# Designing a minibinder against a Cryobacterium DsrE family protein

This site on a DsrE family protein from Cryobacterium posed a mixed chemical problem. Its helices, strands and loops placed greasy side chains beside small polar ones and exposed backbone, so a binder had to cover hydrophobic surface while satisfying nearby hydrogen-bonding groups.

Target: MNAVYGSALQSVPQLLLHVLGSDEASVAAGLQVVRNAHHGFATASTIALVIQGRAVQFLAANSGLGDEINTALALPGVSVVACENSLRSVDLSVHDLGIGVSSTPAAVVFLAQSQLEGWAYVRI

Starting 66-residue minibinder: NLEVTEEEIQSVSKEGQTYLRIFPNDPMLKSRESLILFFEKLIAKLPDDENLQAIAKRLLSYVEAQ

Modelled complex:
């Protein structure tokens, strides 16, 4: 009775996955870890993939990673978040991001505030 | 609220279905500003999907009115 009711698999973990990088491979690896973590948490989770550094350029709408990004964003509770300071350093703005990719003014602040709210942090 | 029925989702192209499932599931797509940008990009991306255009414009108008 108790094992059927209120299963521990219904807990809602909150996970930050942080990529600080300069190439497409680092973003692709991050997207794979999102899928692995979502699958591993089972039915409910909140996962933010935070991309910082020159790697943010691969979150642009014309990126070759568009299908992988869309696959990740379609998973319930998943966000992909670009650092706006990093976007400026590669002469991009939030308007250049693929549909559904979110942004935050400074990745460090977002990461710190989320961790203060109880999110787990994993650097990829 | 920003409800989209399953019938509406099934009425659009496959690509449109993907986007219509993203915004309800993404915890970062909650602010007025982020939703406006999302729907504007969606409207621009799929100009020939008439059912998607109608749905996205309805949702954009709703968000703009908030």
């Amino acid at each position: 009775m108790n094992a059927v009711y209120g299963s521990a698999l219904q807990s809602v973990p909150q996970l930050l996955l942080h990529v600080l990088g300069s190439d497409e491979a680092s973003v692709a690896a991050g997207l794979q870890v999102v899928r692995n973590a979502h699958h591993g948490f089972a039915t409910a989770s909140t996962i933010a993939l935070v991309i910082q550094g020159r790697a943010v350029q691969f979150l642009a709408a014309n990126s070759g990673l568009g299908d992988e990004i869309n696959t990740a964003l379609a998973l319930p509770g998943v966000s992909v978040v670009a650092c706006e300071n990093s976007l400026r350093s590669v002469d991009l703005s939030v308007h250049d991001l693929g549909i559904g990719v979110s942004s935050t003014p400074a990745a460090v602040v977002f990461l710190a505030q989320s961790q203060l709210e109880g999110w787990a942090y994993v650097r990829i | 609220n920003l409800e989209v029925t399953e019938e509406e989702i099934q009425s659009v192209s496959k690509e449109g279905q993907t986007y219509l499932r993203i915004f309800p599931n993404d915890p970062m797509l909650k602010s007025r500003e982020s939703l406006i940008l999302f729907f504007e990009k969606l409207i621009a991306k799929l100009p020939d999907d008439e059912n998607l255009q109608a749905i996205a414009k309805r949702l954009l108008s709703y968000v703009e009115a908030q």

All structures and binding outcomes were computational predictions, not measurements. Each candidate carried changes to the binder and was compared with the reference, the best design up to that point.

## Tyr19 to Lys, Asp26 to Lys, Lys41 to Pro and Lys45 to Asn

Tyr19 and Asp26 had hydrogen-bonded to target Asn70 and Ser79, respectively. Lys41 had bonded to the backbone of target Val94 and Leu97, and Lys45 had rested on target Ile99. Predicted binding was far weaker, and no reliable pose emerged. Proline may have disrupted the third helix, but no change was isolated.

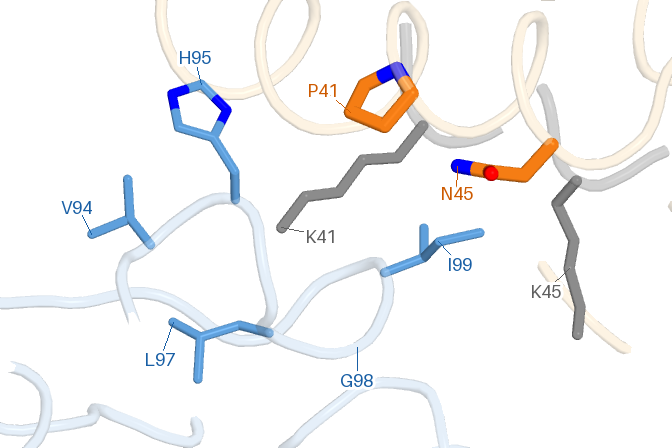
Lys41 to Pro and Lys45 to Asn overlaid on the earlier pose near target Val94, His95 and Ile99, with old side chains gray, new ones orange and target residues blue. In every panel, a dashed line is a polar contact in that particular model; the text follows the consensus of the predictions, so the two can differ.

## Met28 to Leu

Met28, in the second helix, had lain against target Ser79, Val81, Ser102 and Phe110. The change was expected to reduce affinity sharply and left the pose uncertain. Branched leucine perhaps lacked methionine's reach in this arrangement.

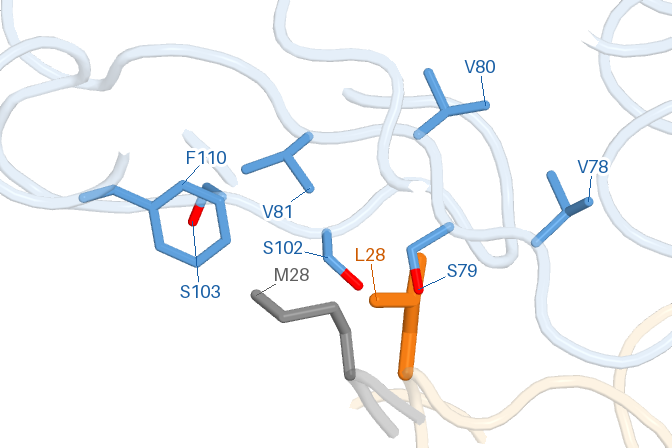
Met28 to Leu overlaid on the earlier pose near target Ser79, Val81, Ser102 and Phe110.

## Leu42 to Val

Leu42, in the third helix, had only grazed target Ile99. This candidate was a much poorer predicted binder, with no dependable placement. So slight a contact did not explain the loss; valine may have supported the helix less well.

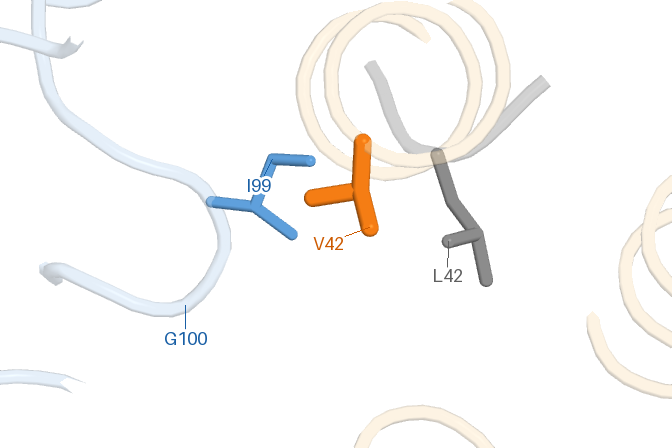
Leu42 to Val overlaid on the earlier pose near target Ile99 and Gly100.

## Asp26 to Leu, Pro27 to Tyr, Met28 to Gly and Lys45 to Trp

Asp26 and Met28 had met target Ser79, Pro27 had touched target Thr46 and Gly77, and Lys45 had contacted target Ile99. The combination underperformed badly in silico and could not be placed with confidence. Losing a hydrogen bond and methionine's packing together may have contributed.

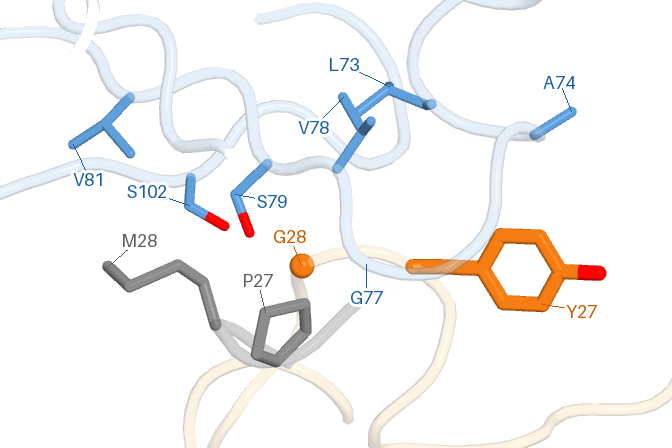
Pro27 to Tyr and Met28 to Gly overlaid on the earlier pose near target Gly77, Ser79 and Val81.

## Leu29 to Lys

Leu29 had brushed target Gly100 and Ser102. Predicted binding was essentially unchanged, and the reference stayed. Lysine hydrogen-bonded to Ser102 and the Gly100 backbone, but binder Tyr19 lost its bond to target Asn70, possibly cancelling the gain.

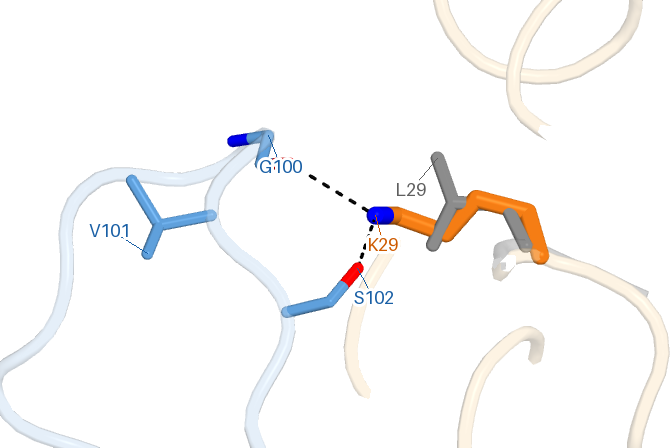
Leu29 to Lys beside target Gly100, Val101 and Ser102.

## Asp26 to Asn, Pro27 to Gly, Met28 to Ala and Lys57 to Arg

The three adjacent residues had covered the target around Gly77 and Ser79, while Lys57, in the fourth helix, had no lasting contact. Modelled binding was much weaker, with no trustworthy pose. The smaller side chains plausibly removed packing, though individual effects were inseparable.

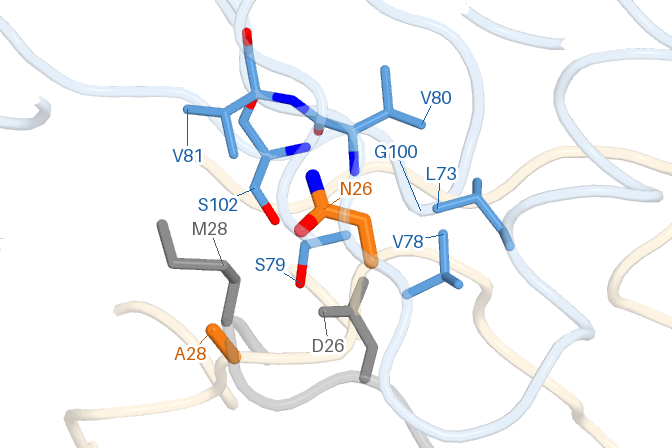
Met28 to Ala and Asp26 to Asn overlaid on the earlier pose near target Ser79, Val81 and Ser102.

## Pro24 to Glu

Pro24, in the second helix, had made no persistent target contact. The change was expected to enhance affinity greatly, and this candidate became the reference. Glutamate also stayed clear of the target, but binder Ile22 gained packing on target Asn70 and Ala74, and binder Leu37 on target Val94. Removing proline probably let the helix settle more favorably.

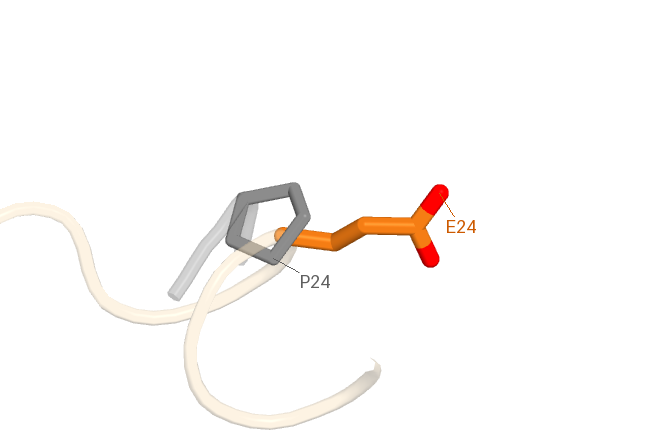
Pro24 to Glu, with no target residue near enough to draw.

## Asn25 to Phe alongside Asp26

Asn25 had hydrogen-bonded to the backbone of target Ala74 and leaned on target Leu75 and Pro76. The candidate performed comparably in silico and was not retained. Phenylalanine lost that bond but kept the packing and a main-chain bond to target Gly77, which apparently sufficed in this background.

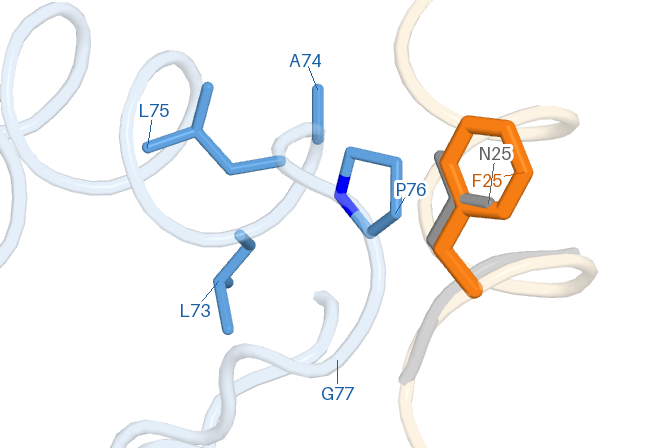
Asn25 to Phe beside target Ala74, Leu75, Pro76 and Gly77.

## Asp26 to Gln

Asp26 had hydrogen-bonded to target Ser79. Predicted binding was stronger, and Gln26 joined Glu24 in the reference. Glutamine packed on target Leu73 and bonded to the backbone of Leu73 and Val78, while binder Met28 lost a backbone bond to Ser79. Unlike aspartate, an amide can donate hydrogen bonds to backbone carbonyls, which likely helped.

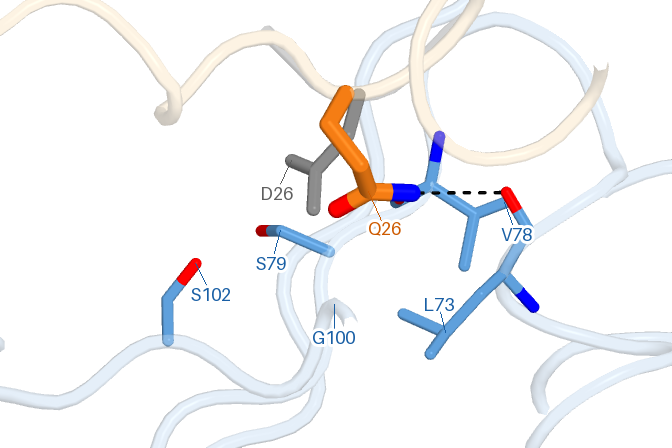
Asp26 to Gln near target Leu73, Val78 and Ser79.

## Thr18 to Ile

Thr18 had lightly touched target Asn70. Expected affinity held level, so threonine stayed. Isoleucine packed more fully there, but a hydrocarbon probably gained little against a polar amide.

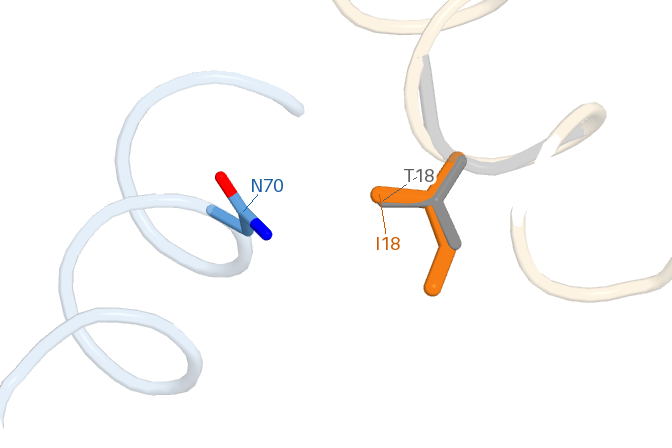
Thr18 to Ile beside target Asn70.

## Leu42 to Tyr

Leu42 still sat at the fringe of target Ile99. The candidate was a poorer predicted binder. Tyrosine packed on Ile99, but the pose shifted, and binder Tyr19 left Ile99 while binder Pro27 left target Gly77 and Ser79. Despite new contacts elsewhere, the ring seemed too bulky for a position where smaller valine had also fared badly.

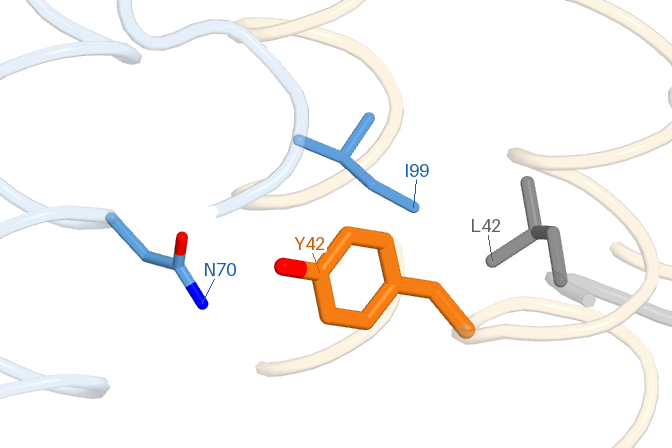
Leu42 to Tyr near target Asn70 and Ile99, with the old binder overlaid on the new pose.

## Phe38 to Leu

Phe38, in the third helix, had covered target Ile99 and Gly100. Computed binding weakened greatly. Leucine scarcely reached either residue, and binder Pro27 lost contact with target Ser79. A broad ring probably suited the flat surface that glycine left exposed.

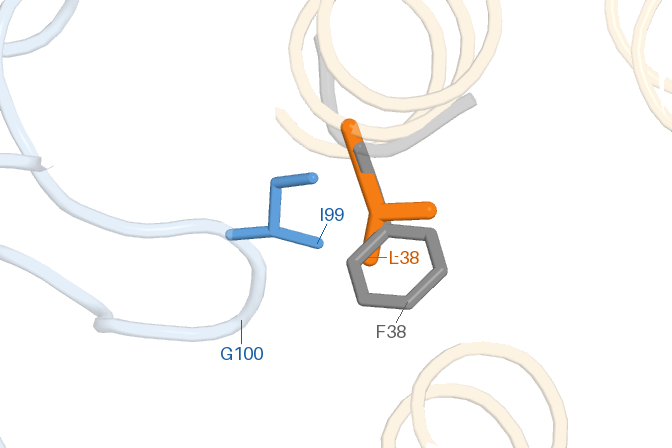
Phe38 to Leu beside target Ile99 and Gly100.

## Asn25 to Phe alongside Gln26

Asn25 still bonded to the backbone of target Ala74 and touched target Leu75 and Pro76. This time the change was expected to reduce affinity severely, and no convincing pose formed. The background differed only at binder position 26, suggesting that these neighbors were coupled, although the contacts did not show how.

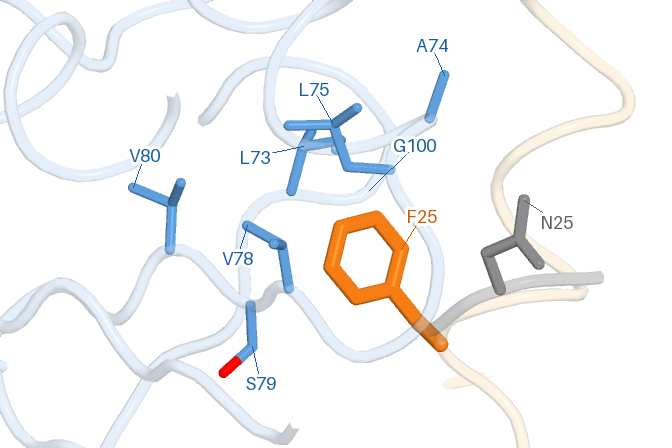
Asn25 to Phe overlaid on the earlier pose near target Leu73, Ala74 and Leu75.

## Thr18 to Glu, Met28 to Leu, Phe38 to Tyr and Lys45 to Tyr

Thr18 had skimmed target Asn70, Met28 had spanned target Ser79, Val81, Ser102 and Phe110, and Phe38 and Lys45 had shared target Ile99. The candidate underperformed in silico. Glu18 packed on Asn70 and both tyrosines preserved the earlier packing, but Leu28 missed Val81 and Ser102. Shorter reach was again a possible cause, though not isolated here.

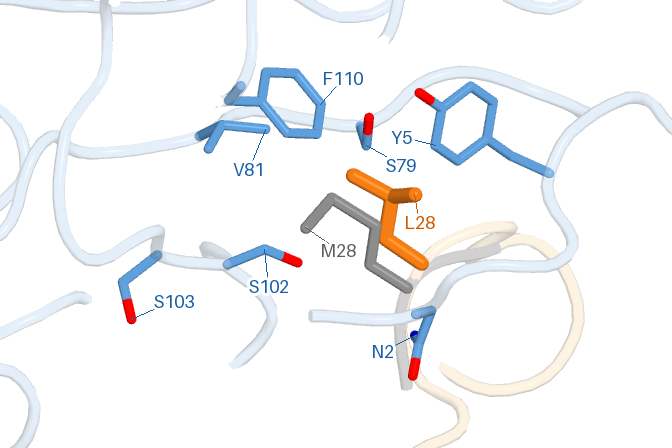
Met28 to Leu near target Ser79, Val81, Ser102 and Phe110.

## Ser34 to Asp

Ser34, in the third helix, had no stable target contact. Predicted binding stayed about the same, and serine was kept. Aspartate found no partner either, consistent with a position facing solvent in this pose.

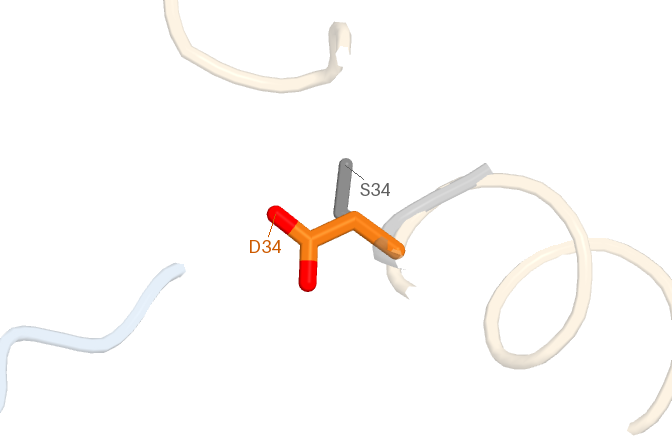
Ser34 to Asp, with no target residue within drawing range.

## Ile22 to Leu, Asn25 to Thr, Gln26 to Tyr and Leu37 to Ile

Ile22 had packed on target Asn70, Leu73 and Ala74, and Leu37 on target Val94 and His95. Asn25 and Gln26 had bonded to the target backbone. The result was a far poorer predicted binder whose pose remained unresolved. Losing both amides was a plausible cause, but the reshaped hydrophobic side chains could also have mattered.

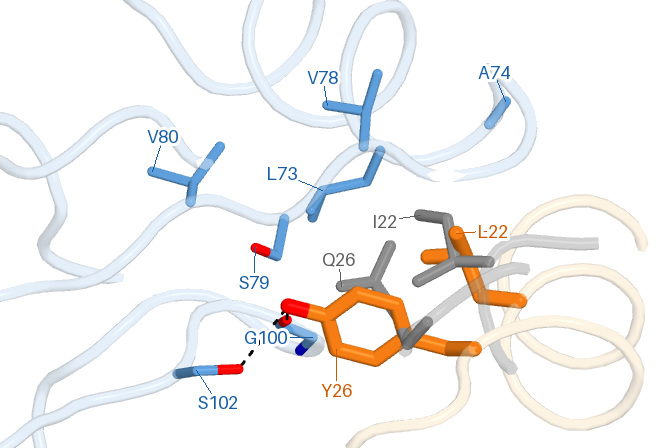
Gln26 to Tyr and Ile22 to Leu overlaid on the earlier pose near target Leu73, Ala74 and Val78.

## Asn25 to Arg, Gln26 to Asn, Pro27 to Gln and Ser34 to Asp

Asn25 had bonded to the backbone of target Ala74, and Gln26 to that of target Leu73 and Val78. Pro27 had rested on target Gly77, Val78 and Ser79, while Ser34 had been free. The candidate outperformed the reference in silico and replaced it.

The pose shifted. Arg25 kept the Ala74 bond, Asn26 bonded to the backbone of target Leu73, Leu75 and Gly77, and Gln27 made no steady contact. Asp34 now hydrogen-bonded to target Ser102. Binder Leu29 settled on Gly77 and Val78, while binder Met28 left target Ser79, Val81 and Ser102. The new polar network probably outweighed the lost packing, but no single change could be credited.

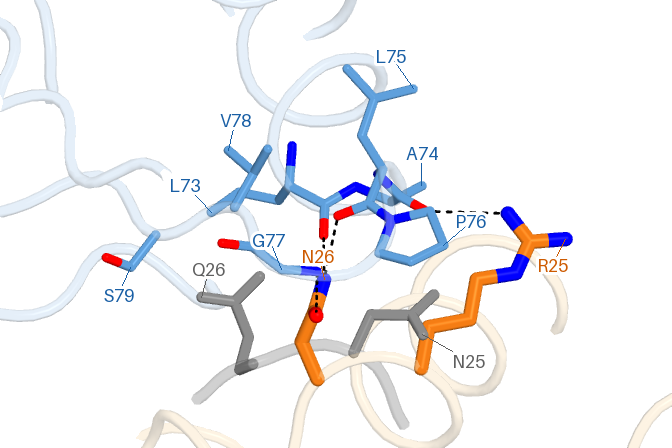
Gln26 to Asn and Asn25 to Arg beside target Leu73, Ala74, Leu75, Pro76 and Gly77.

## The final design

That candidate was the best overall, with a confidently modelled interface and far stronger predicted binding than the start. It carried Glu24, Arg25, Asn26, Gln27 and Asp34.

Final minibinder: NLEVTEEEIQSVSKEGQTYLRIFERNQMLKSREDLILFFEKLIAKLPDDENLQAIAKRLLSYVEAQ

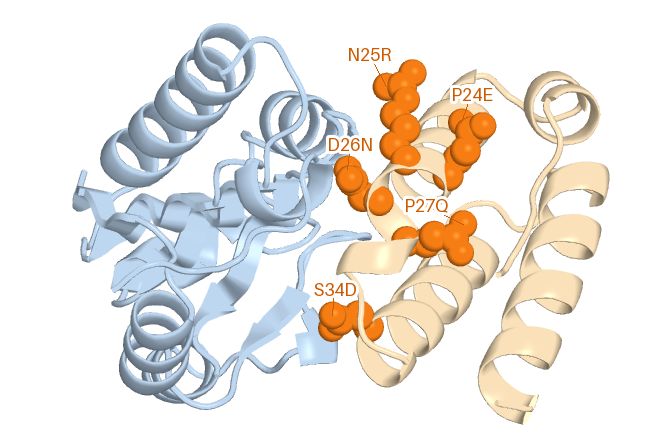
The final complex, with the target pale blue, the binder pale orange and side chains differing from the start as orange spheres.

## What the target wants from a binder

Around target Ile99 and Gly100, the predictions favored an aromatic ring at binder position 38 and leucine at 42. Binder Tyr19, Lys41 and Lys45 also enclosed Ile99, with Lys41 bonding to the backbone of target Val94 and Leu97, though none was changed alone.

Along target Leu73 to Gly77, the predictions favored hydrogen-bond donors, particularly an amide at binder position 26, supported by position 25 and hydrophobic packing from Ile22. Glutamate was preferred to proline at 24, despite lying outside the interface. Binder Asp34 reached target Ser102 only in the shifted pose.

The predictions argued against leucine at 38, valine or tyrosine at 42, and Phe25 beside Gln26. Leucine at 28 was also disfavored before the final shift. Extra contacts at 18 and 29 brought no predicted gain by themselves.